# Changes to a minibinder against a Streptomyces DUF5753 protein

The target was a DUF5753 domain-containing protein from Streptomyces.

Target sequence: MRSWEPALIPGLLQTPEYARSVITSGPTFITPERVDQLIEVRQERQRRIEAGGTHFTAIIWEPAVTALSDDLGIRTGQWLRLLDTGQRQNVTVQLLPASASKIAGMSGPFVAFSFGVEPNVEAVAVRNVANTSVVEAPADLALYSNVFDQLRSAAMSPQESAGRIRQLLSDAEQPTKEAP

Starting binder sequence: SKKEKEKIISKKLLKILNNVLKIENRNDNGEEPDEEDIEELAKEIKKLVKFAKKNLDKEEKKEVVKEFGGILILFPPDERIKKEVEEFISLAN

This is the structural model for those sequences.
């Protein structure tokens, strides 16, 4: 499974606190009980990934990570989650540099699925405002595969990406402190 | 033939993925799951299990279960779905 996210943290990598902030910021009112249910679905999916269910590669545009919340607790918790999950053998997290805006602009968010004998892209899910579209035509699948390859080629390595996130944590932990 | 079985498997997996994404789209809009969509998803997984039991050898079953893993993580937390998914995973035993 391959995910591109220019503006949000991928759902499979979201903390409950970040997920709640995203769900409650949407255009439709959702009851608190329903929000809890949607978070539980995310947590179950995350447990399945943590159990080694499938390989998951996420390319996230750097501004989506740096500007994910005004709340320091939500930011730091979400950054720690990216570092922890990115250490798993079946999870790869890479950041596309903020300077790569032309490459980030090639596509909105999508998820590519591979479930044939060969690891080819078999379907692409594109989330729209009113629905999720599934792309199945071979020529269209080839375009999304090429876009993902370009995103990955321009992205920081997994190690560089983790280093960038650790720097964000370090900078946030060093607010201006008064010396006694 | 091997190619024909793989094409049938891929088509069934695509249908299952479409069913899962339909349920997810309702969830993301704050709507409760449609019982007909849950029943249809369970039915489609059951069809895949029946096909695999009838047409696949032990090694082919293991490969399909491995490849299904990419879709498994998206399944809704419903006991009818969980039951069918467990039956599918058991094909690899």
């Amino acid at each position: 499974m391959r995910s591109w996210e220019p503006a949000l943290i991928p759902g499979l990598l979201q903390t409950p606190e970040y997920a709640r902030s995203v769900i409650t910021s949407g255009p439709t009112f959702i009851t608190p009980e329903r929000v809890d249910q949607l978070i539980e679905v995310r947590q179950e999916r995350q447990r399945r990934i943590e159990a080694g269910g499938t390989h998951f590669t996420a390319i996230i545009w750097e501004p989506a990570v740096t500007a994910l919340s005004d709340d320091l607790g939500i930011r730091t918790g979400q950054w720690l989650r990216l570092l922890d999950t990115g250490q798993r053998q079946n999870v790869t997290v890479q950041l596309l540099p903020a300077s790569a805006s032309k490459i980030a602009g090639m596509s909105g968010p999508f998820v590519a699925f591979s479930f044939g004998v060969e690891p080819n892209v078999e379907a692409v899910a594109v989330r729209n405002v009113a629905n999720t579209s599934v792309v199945e035509a071979p020529a269209d699948l080839a375009l999304y595969s090429n876009v993902f390859d370009q995103l990955r080629s321009a992205a920081m390595s997994p190690q560089e990406s983790a280093g960038r996130i650790r720097q964000l944590l370090s900078d946030a932990e060093q607010p201006t402190k008064e010396a006694p | 033939s091997k190619k024909e079985k793989e094409k049938i498997i891929s088509k069934k997996l695509l249908k299952i993925l479409n069913n899962v994404l339909k349920i997810e789209n309702r969830n993301d809009n704050g709507e409760e799951p449609d019982e007909e969509d849950i029943e249809e998803l369970a039915k489609e997984i059951k069809k895949l299990v029946k096909f695999a039991k009838k047409n696949l050898d032990k090694e082919e079953k293991k490969e399909v279960v491995k490849e299904f893993g990419g879709i498994l993580i998206l399944f809704p937390p419903d006991e009818r779905i969980k039951k069918e998914v467990e039956e599918f995973i058991s094909l690899a035993n």

All structures were predicted, and the effect of each change was judged from the modelled interface rather than measured.

## Helices 1 and 3 against the target

Design 1 changed Gly70 to His and Ile73 to Gln in the binder's helix 3. Gly70 had grazed target Met1, Thr54 and Phe113, while Ile73 had nestled among target Met1, Leu12, Arg48, Ile49 and Thr54. The ranking hardly moved, and the starting sequence remained the working design. His70 rested against target Gly53, and Gln73 kept only target Arg48. Either the isoleucine's broad contact was dispensable or the histidine made up for its loss.

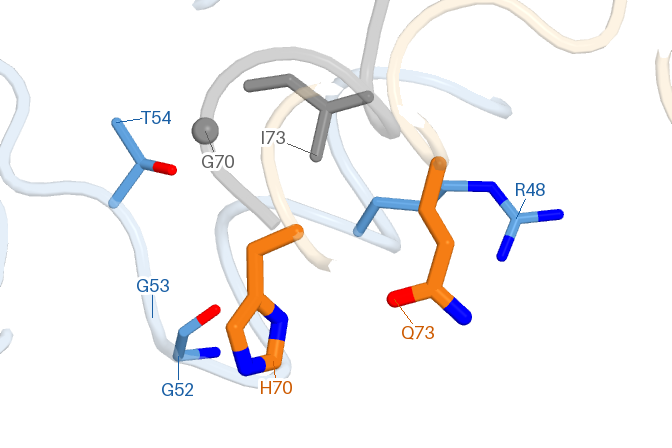
Gly70 to His and Ile73 to Gln near target Arg48, Gly53 and Thr54, with the old binder laid onto the new pose, old side chains gray, new ones orange and target residues blue. The close-ups each come from a single predicted structure, whose polar contacts are dashed; the text goes by what most predictions agree on, which may be fewer bonds.

Design 2 changed Leu13 to Met and Glu24 to Phe in helix 1. Leu13 had touched target Phe115, and Glu24 had formed a salt bridge with target Arg45. The pair was computed to be about neutral and was not kept. Both new side chains lay against the same partners, but the bridge was gone, as was one between binder Asp28 and target Arg127. Aromatic contact with Arg45 may have offset the lost charge pairing.

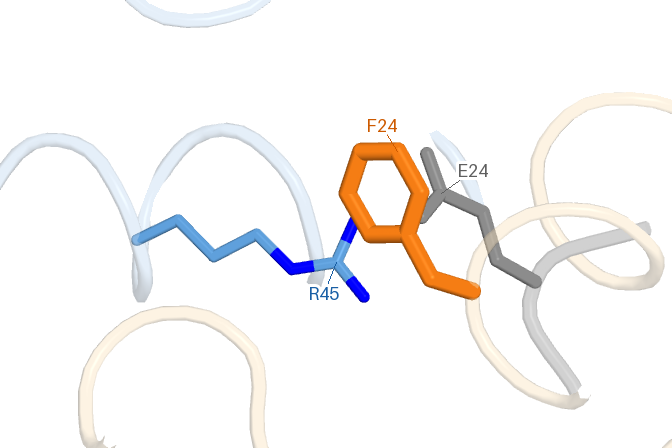
Glu24 to Phe beside target Arg45.

Design 3 changed Leu17 to Tyr, where helix 1 had pressed against target Phe113 and Phe115. This was expected to reduce affinity, so leucine stayed. The tyrosine could not be placed reliably. A larger ring with a polar hydroxyl probably suited this hydrophobic spot poorly.

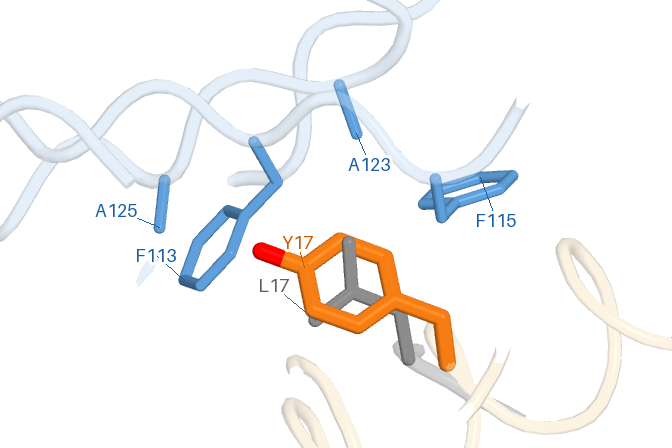
Leu17 to Tyr with target Phe113, Phe115, Ala123 and Ala125.

Design 4 combined Asn25 to His in helix 1 with Ile73 to Pro in helix 3. Asn25 had touched only target Asn131, and Ile73 had occupied the patch around target Ile49. The modelled interface improved, and this became the working design. His25 hydrogen-bonded to target Arg127 and Thr132 and to the backbone of Ala130 and Asn131, while Pro73 retained target Ile49. Elsewhere, binder Asn29 gained a hydrogen bond to target Arg127, and binder Leu74 lost its hold on target Arg45. Histidine can both donate and accept hydrogen bonds, which may suit this polar loop, but its effect could not be separated from the proline's.

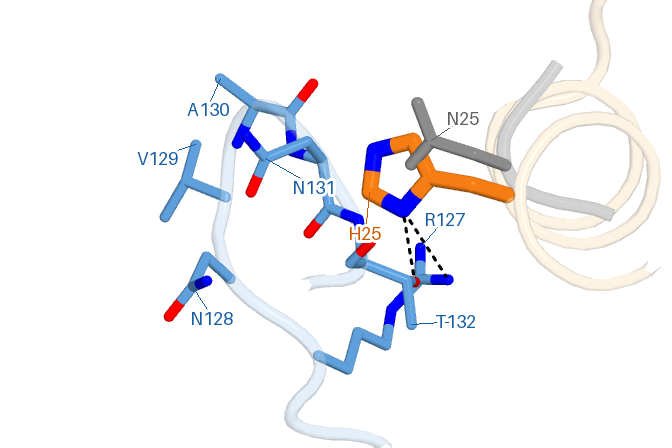
Asn25 to His beside the target segment from Arg127 to Thr132.

## The target's aromatic patch and its surroundings

Design 5 changed Ile71 to Leu, at a helix 3 position touching target Phe113 and Phe115. Predicted affinity was essentially unchanged, and isoleucine was retained. Leu71 kept only Phe115, while binder Pro73 reached target Leu12. The site seemed to tolerate either aliphatic shape.

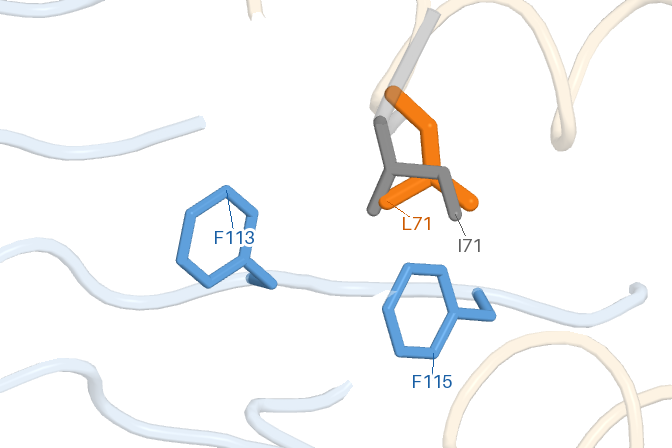
Ile71 to Leu with target Phe113 and Phe115.

Design 6 changed Gly70 to Val, where the binder had only brushed target Met1, Thr54 and Phe113. The change was expected to enhance affinity and was carried forward. Val70 settled against target Phe113 and Phe115, although binder Asn29 lost its hydrogen bond to target Arg127. The small branched side chain likely filled space left by glycine and shielded the rings from water.

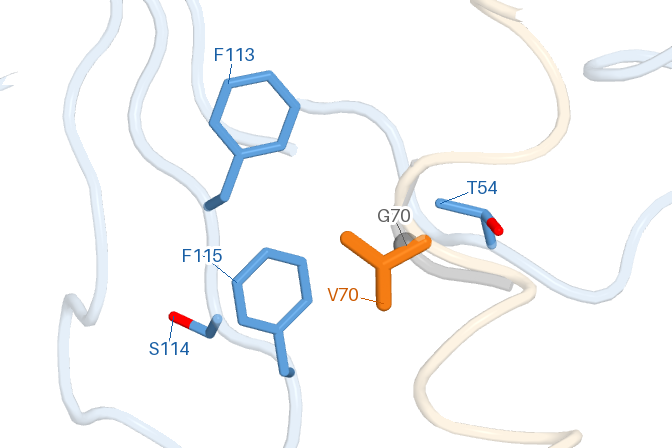
Gly70 to Val with target Thr54, Phe113, Ser114 and Phe115.

Design 7 changed Ser10 to Glu in helix 1 and Pro73 to Glu in helix 3. Ser10 had made faint contact with target Glu122, and Pro73 had been lying against target Met1, Arg48 and Ile49. The design ranked worse and was dropped. Glu10 sat close to the like-charged Glu122, while Glu73 kept Arg48 and Ile49 but lost Met1. Charge repulsion, a carboxylate in a partly hydrophobic patch, or both could have been responsible.

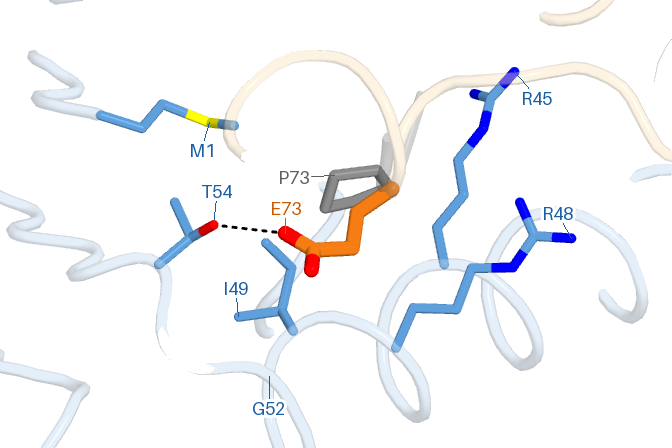
Pro73 to Glu among target Met1, Arg45, Arg48 and Ile49.

Design 8 changed His25 to Arg. The histidine had hydrogen-bonded to target Thr132 and the loop backbone from Val129 to Asn131. The modelled interface held about level, and His25 stayed. Arg25 bonded to the backbone of target Asn128 and Val129 but approached the positive charge of target Arg127. The loop apparently accepted another hydrogen-bond donor, with repulsion perhaps cancelling any gain.

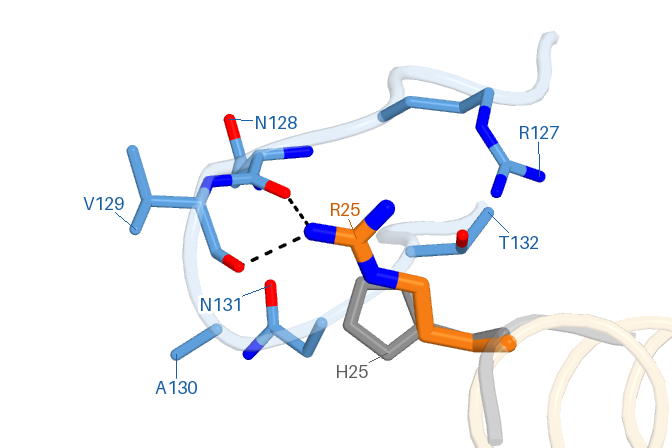
His25 to Arg along target residues Arg127 to Thr132.

Design 9 changed Val70 to Leu, replacing a side chain that met both target Phe113 and Phe115. It was computed to be unfavorable, so valine remained. Leu70 touched only Phe115. Since both residues are hydrophobic, shape probably decided the matter, with the longer leucine fitting less well beside the rings.

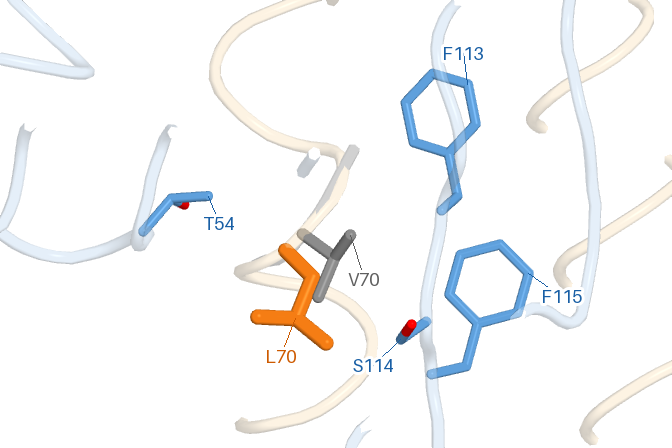
Val70 to Leu with target Thr54, Phe113, Ser114 and Phe115.

Design 10 changed Glu67 to Gln and Gly69 to His in helix 3. Glu67 had leaned on target Phe115, and Gly69 had scarcely reached target Thr54. Together they were expected to help, and both entered the working design. Gln67 kept Phe115, His69 met target Gly53, and binder Asp28 gained a salt bridge with target Arg45. Binder His25 also engaged target Thr132 more fully. Removing a charge beside an aromatic ring and adding contact at the target's loop were both plausible contributors, though neither was tested alone.

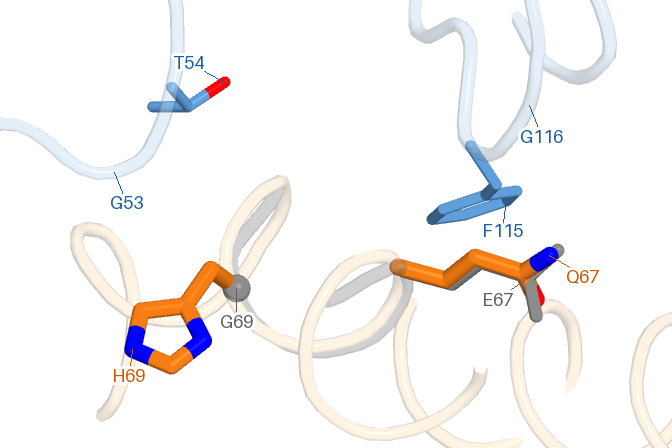
Glu67 to Gln and Gly69 to His with target Gly53, Thr54, Phe115 and Gly116.

## Around the target's arginine-rich helix

Design 11 changed Leu17 to Asp, Glu24 to Gln and His69 to Asn. Leu17 had contacted target Phe113, Glu24 had formed salt bridges with target Arg45 and Arg127, and His69 had touched target Gly53. The modelled interface deteriorated sharply, and all three changes were discarded. None of the new residues had a dependable position. Burying an aspartate against the aromatic patch was a likely cause, consistent with the earlier tyrosine result, but the other changes may have added to the damage.

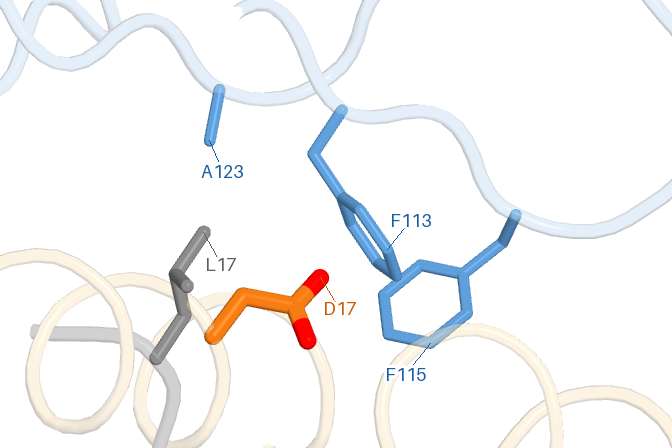
Leu17 to Asp with target Phe113, Phe115 and Ala123.

Design 12 changed Leu72 to Phe in helix 3, where the binder's backbone had hydrogen-bonded to target Arg48. It ranked alongside the working design and was not adopted. Phe72 lay against Arg48 in place of that bond, apparently an even trade.

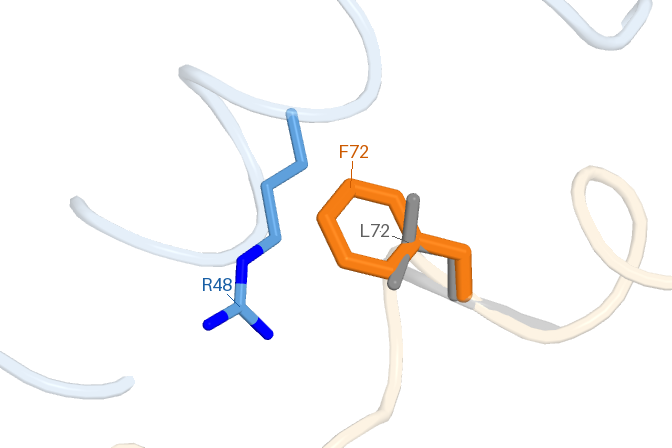
Leu72 to Phe beside target Arg48.

Design 13 paired Glu24 to Phe with Phe75 to Leu, in the loop after helix 3. Glu24 had bridged to target Arg45 and Arg127, and the Phe75 backbone had hydrogen-bonded to target Arg48. The combination was expected to hurt and was set aside. Leu75 preserved the backbone bond, while Phe24 touched Arg45 without charge pairing. Binder Asp28 also lost its bridge to Arg45, and binder Asn27 its hydrogen bond to target Arg34. A weakened polar network may explain the result, but Phe24 had been tolerated in design 2, so any cost seemed to depend on the surrounding sequence.

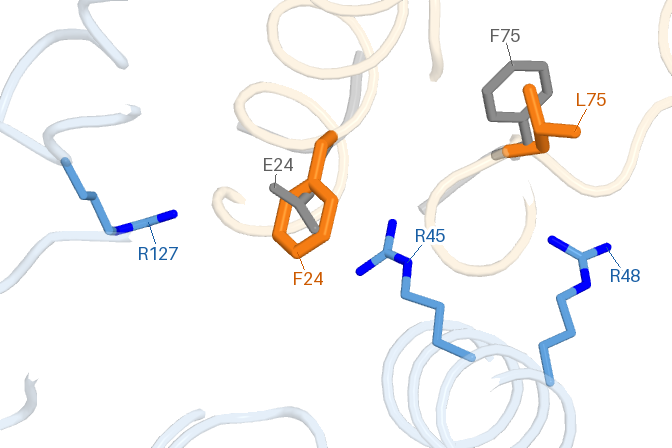
Glu24 to Phe and Phe75 to Leu with target Arg45, Arg48 and Arg127.

## Near target Glu136 and Glu122

Design 14 changed Asn18 to Lys in helix 1. The asparagine had touched target Val134 and hydrogen-bonded to target Glu136. This change was computed to be favorable and was kept. Lys18 lay along both residues and formed a salt bridge with Glu136. Its hydrocarbon stem probably preserved the nonpolar contact while its positive tip complemented the acid.

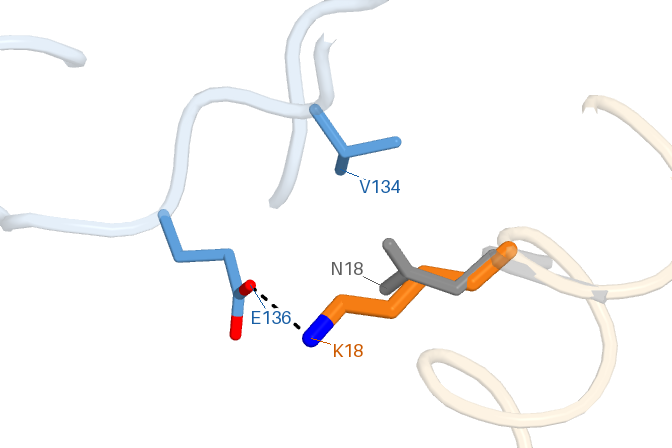
Asn18 to Lys with target Val134 and Glu136.

Design 15 changed Ser10 to Leu, Phe75 to Leu and Val85 to Ile. Ser10 had just skimmed target Glu122, the Phe75 backbone had bonded to target Arg48, and Val85 in helix 4 had lacked any consistent target contact. The design ranked better, and all three changes were adopted. Leu10 rested on target Phe115 and Glu122, Leu75 kept the backbone bond, and Ile85 only grazed Arg48. Binder Ile71 lost contact with target Phe113. Extra hydrophobic cover from Leu10 was the most visible explanation, but no design isolated it.

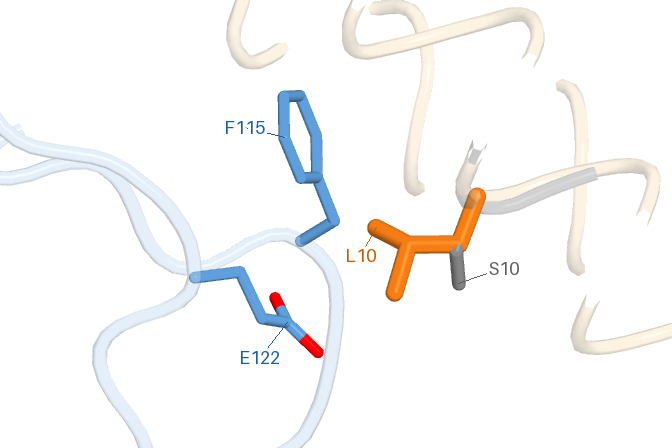
Ser10 to Leu with target Phe115 and Glu122.

## The whole interface

Design 15 was the best overall, ranking far better than the start, with a confidently predicted interface. It carried Leu10, Lys18, His25, Gln67, His69, Val70, Pro73, Leu75 and Ile85.

Final binder sequence: SKKEKEKIILKKLLKILKNVLKIEHRNDNGEEPDEEDIEELAKEIKKLVKFAKKNLDKEEKKEVVKQFHVILPLLPPDERIKKEIEEFISLAN

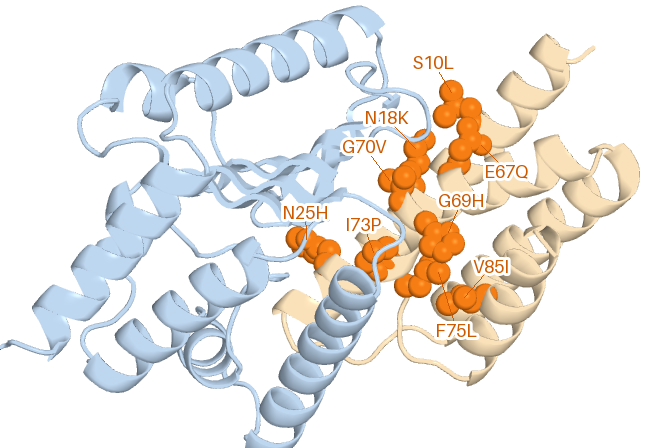
The final complex, with the target pale blue, the binder pale orange and side chains that differ from the start as orange spheres.

The predictions favored well-fitted aliphatic side chains over target Phe113 and Phe115, supplied by binder Leu10, Leu13, Leu17, Val70, Ile71 and Leu74. Single changes showed a preference for leucine over tyrosine at binder position 17, and for valine over glycine or leucine at 70. Position 71 accepted isoleucine or leucine.

Around that patch, they favored complementary polar groups. The clearest case was binder Lys18 opposite target Glu136. In the final model, binder Glu24 paired with target Arg45, binder Asp28 with target Arg42 and Arg127, and binder Glu32 with target Arg34. A hydrogen-bonding side chain at binder position 25 engaged the target loop around Asn131, and the binder backbone at 72 and 75 held target Arg48.

The predictions argued against a bulky polar residue at binder position 17 and against lengthening Val70 to leucine. On less certain evidence from combined changes, they also disfavored acids at binder positions 10, 17 and 73, and giving up the charge of Glu24 in the later designs.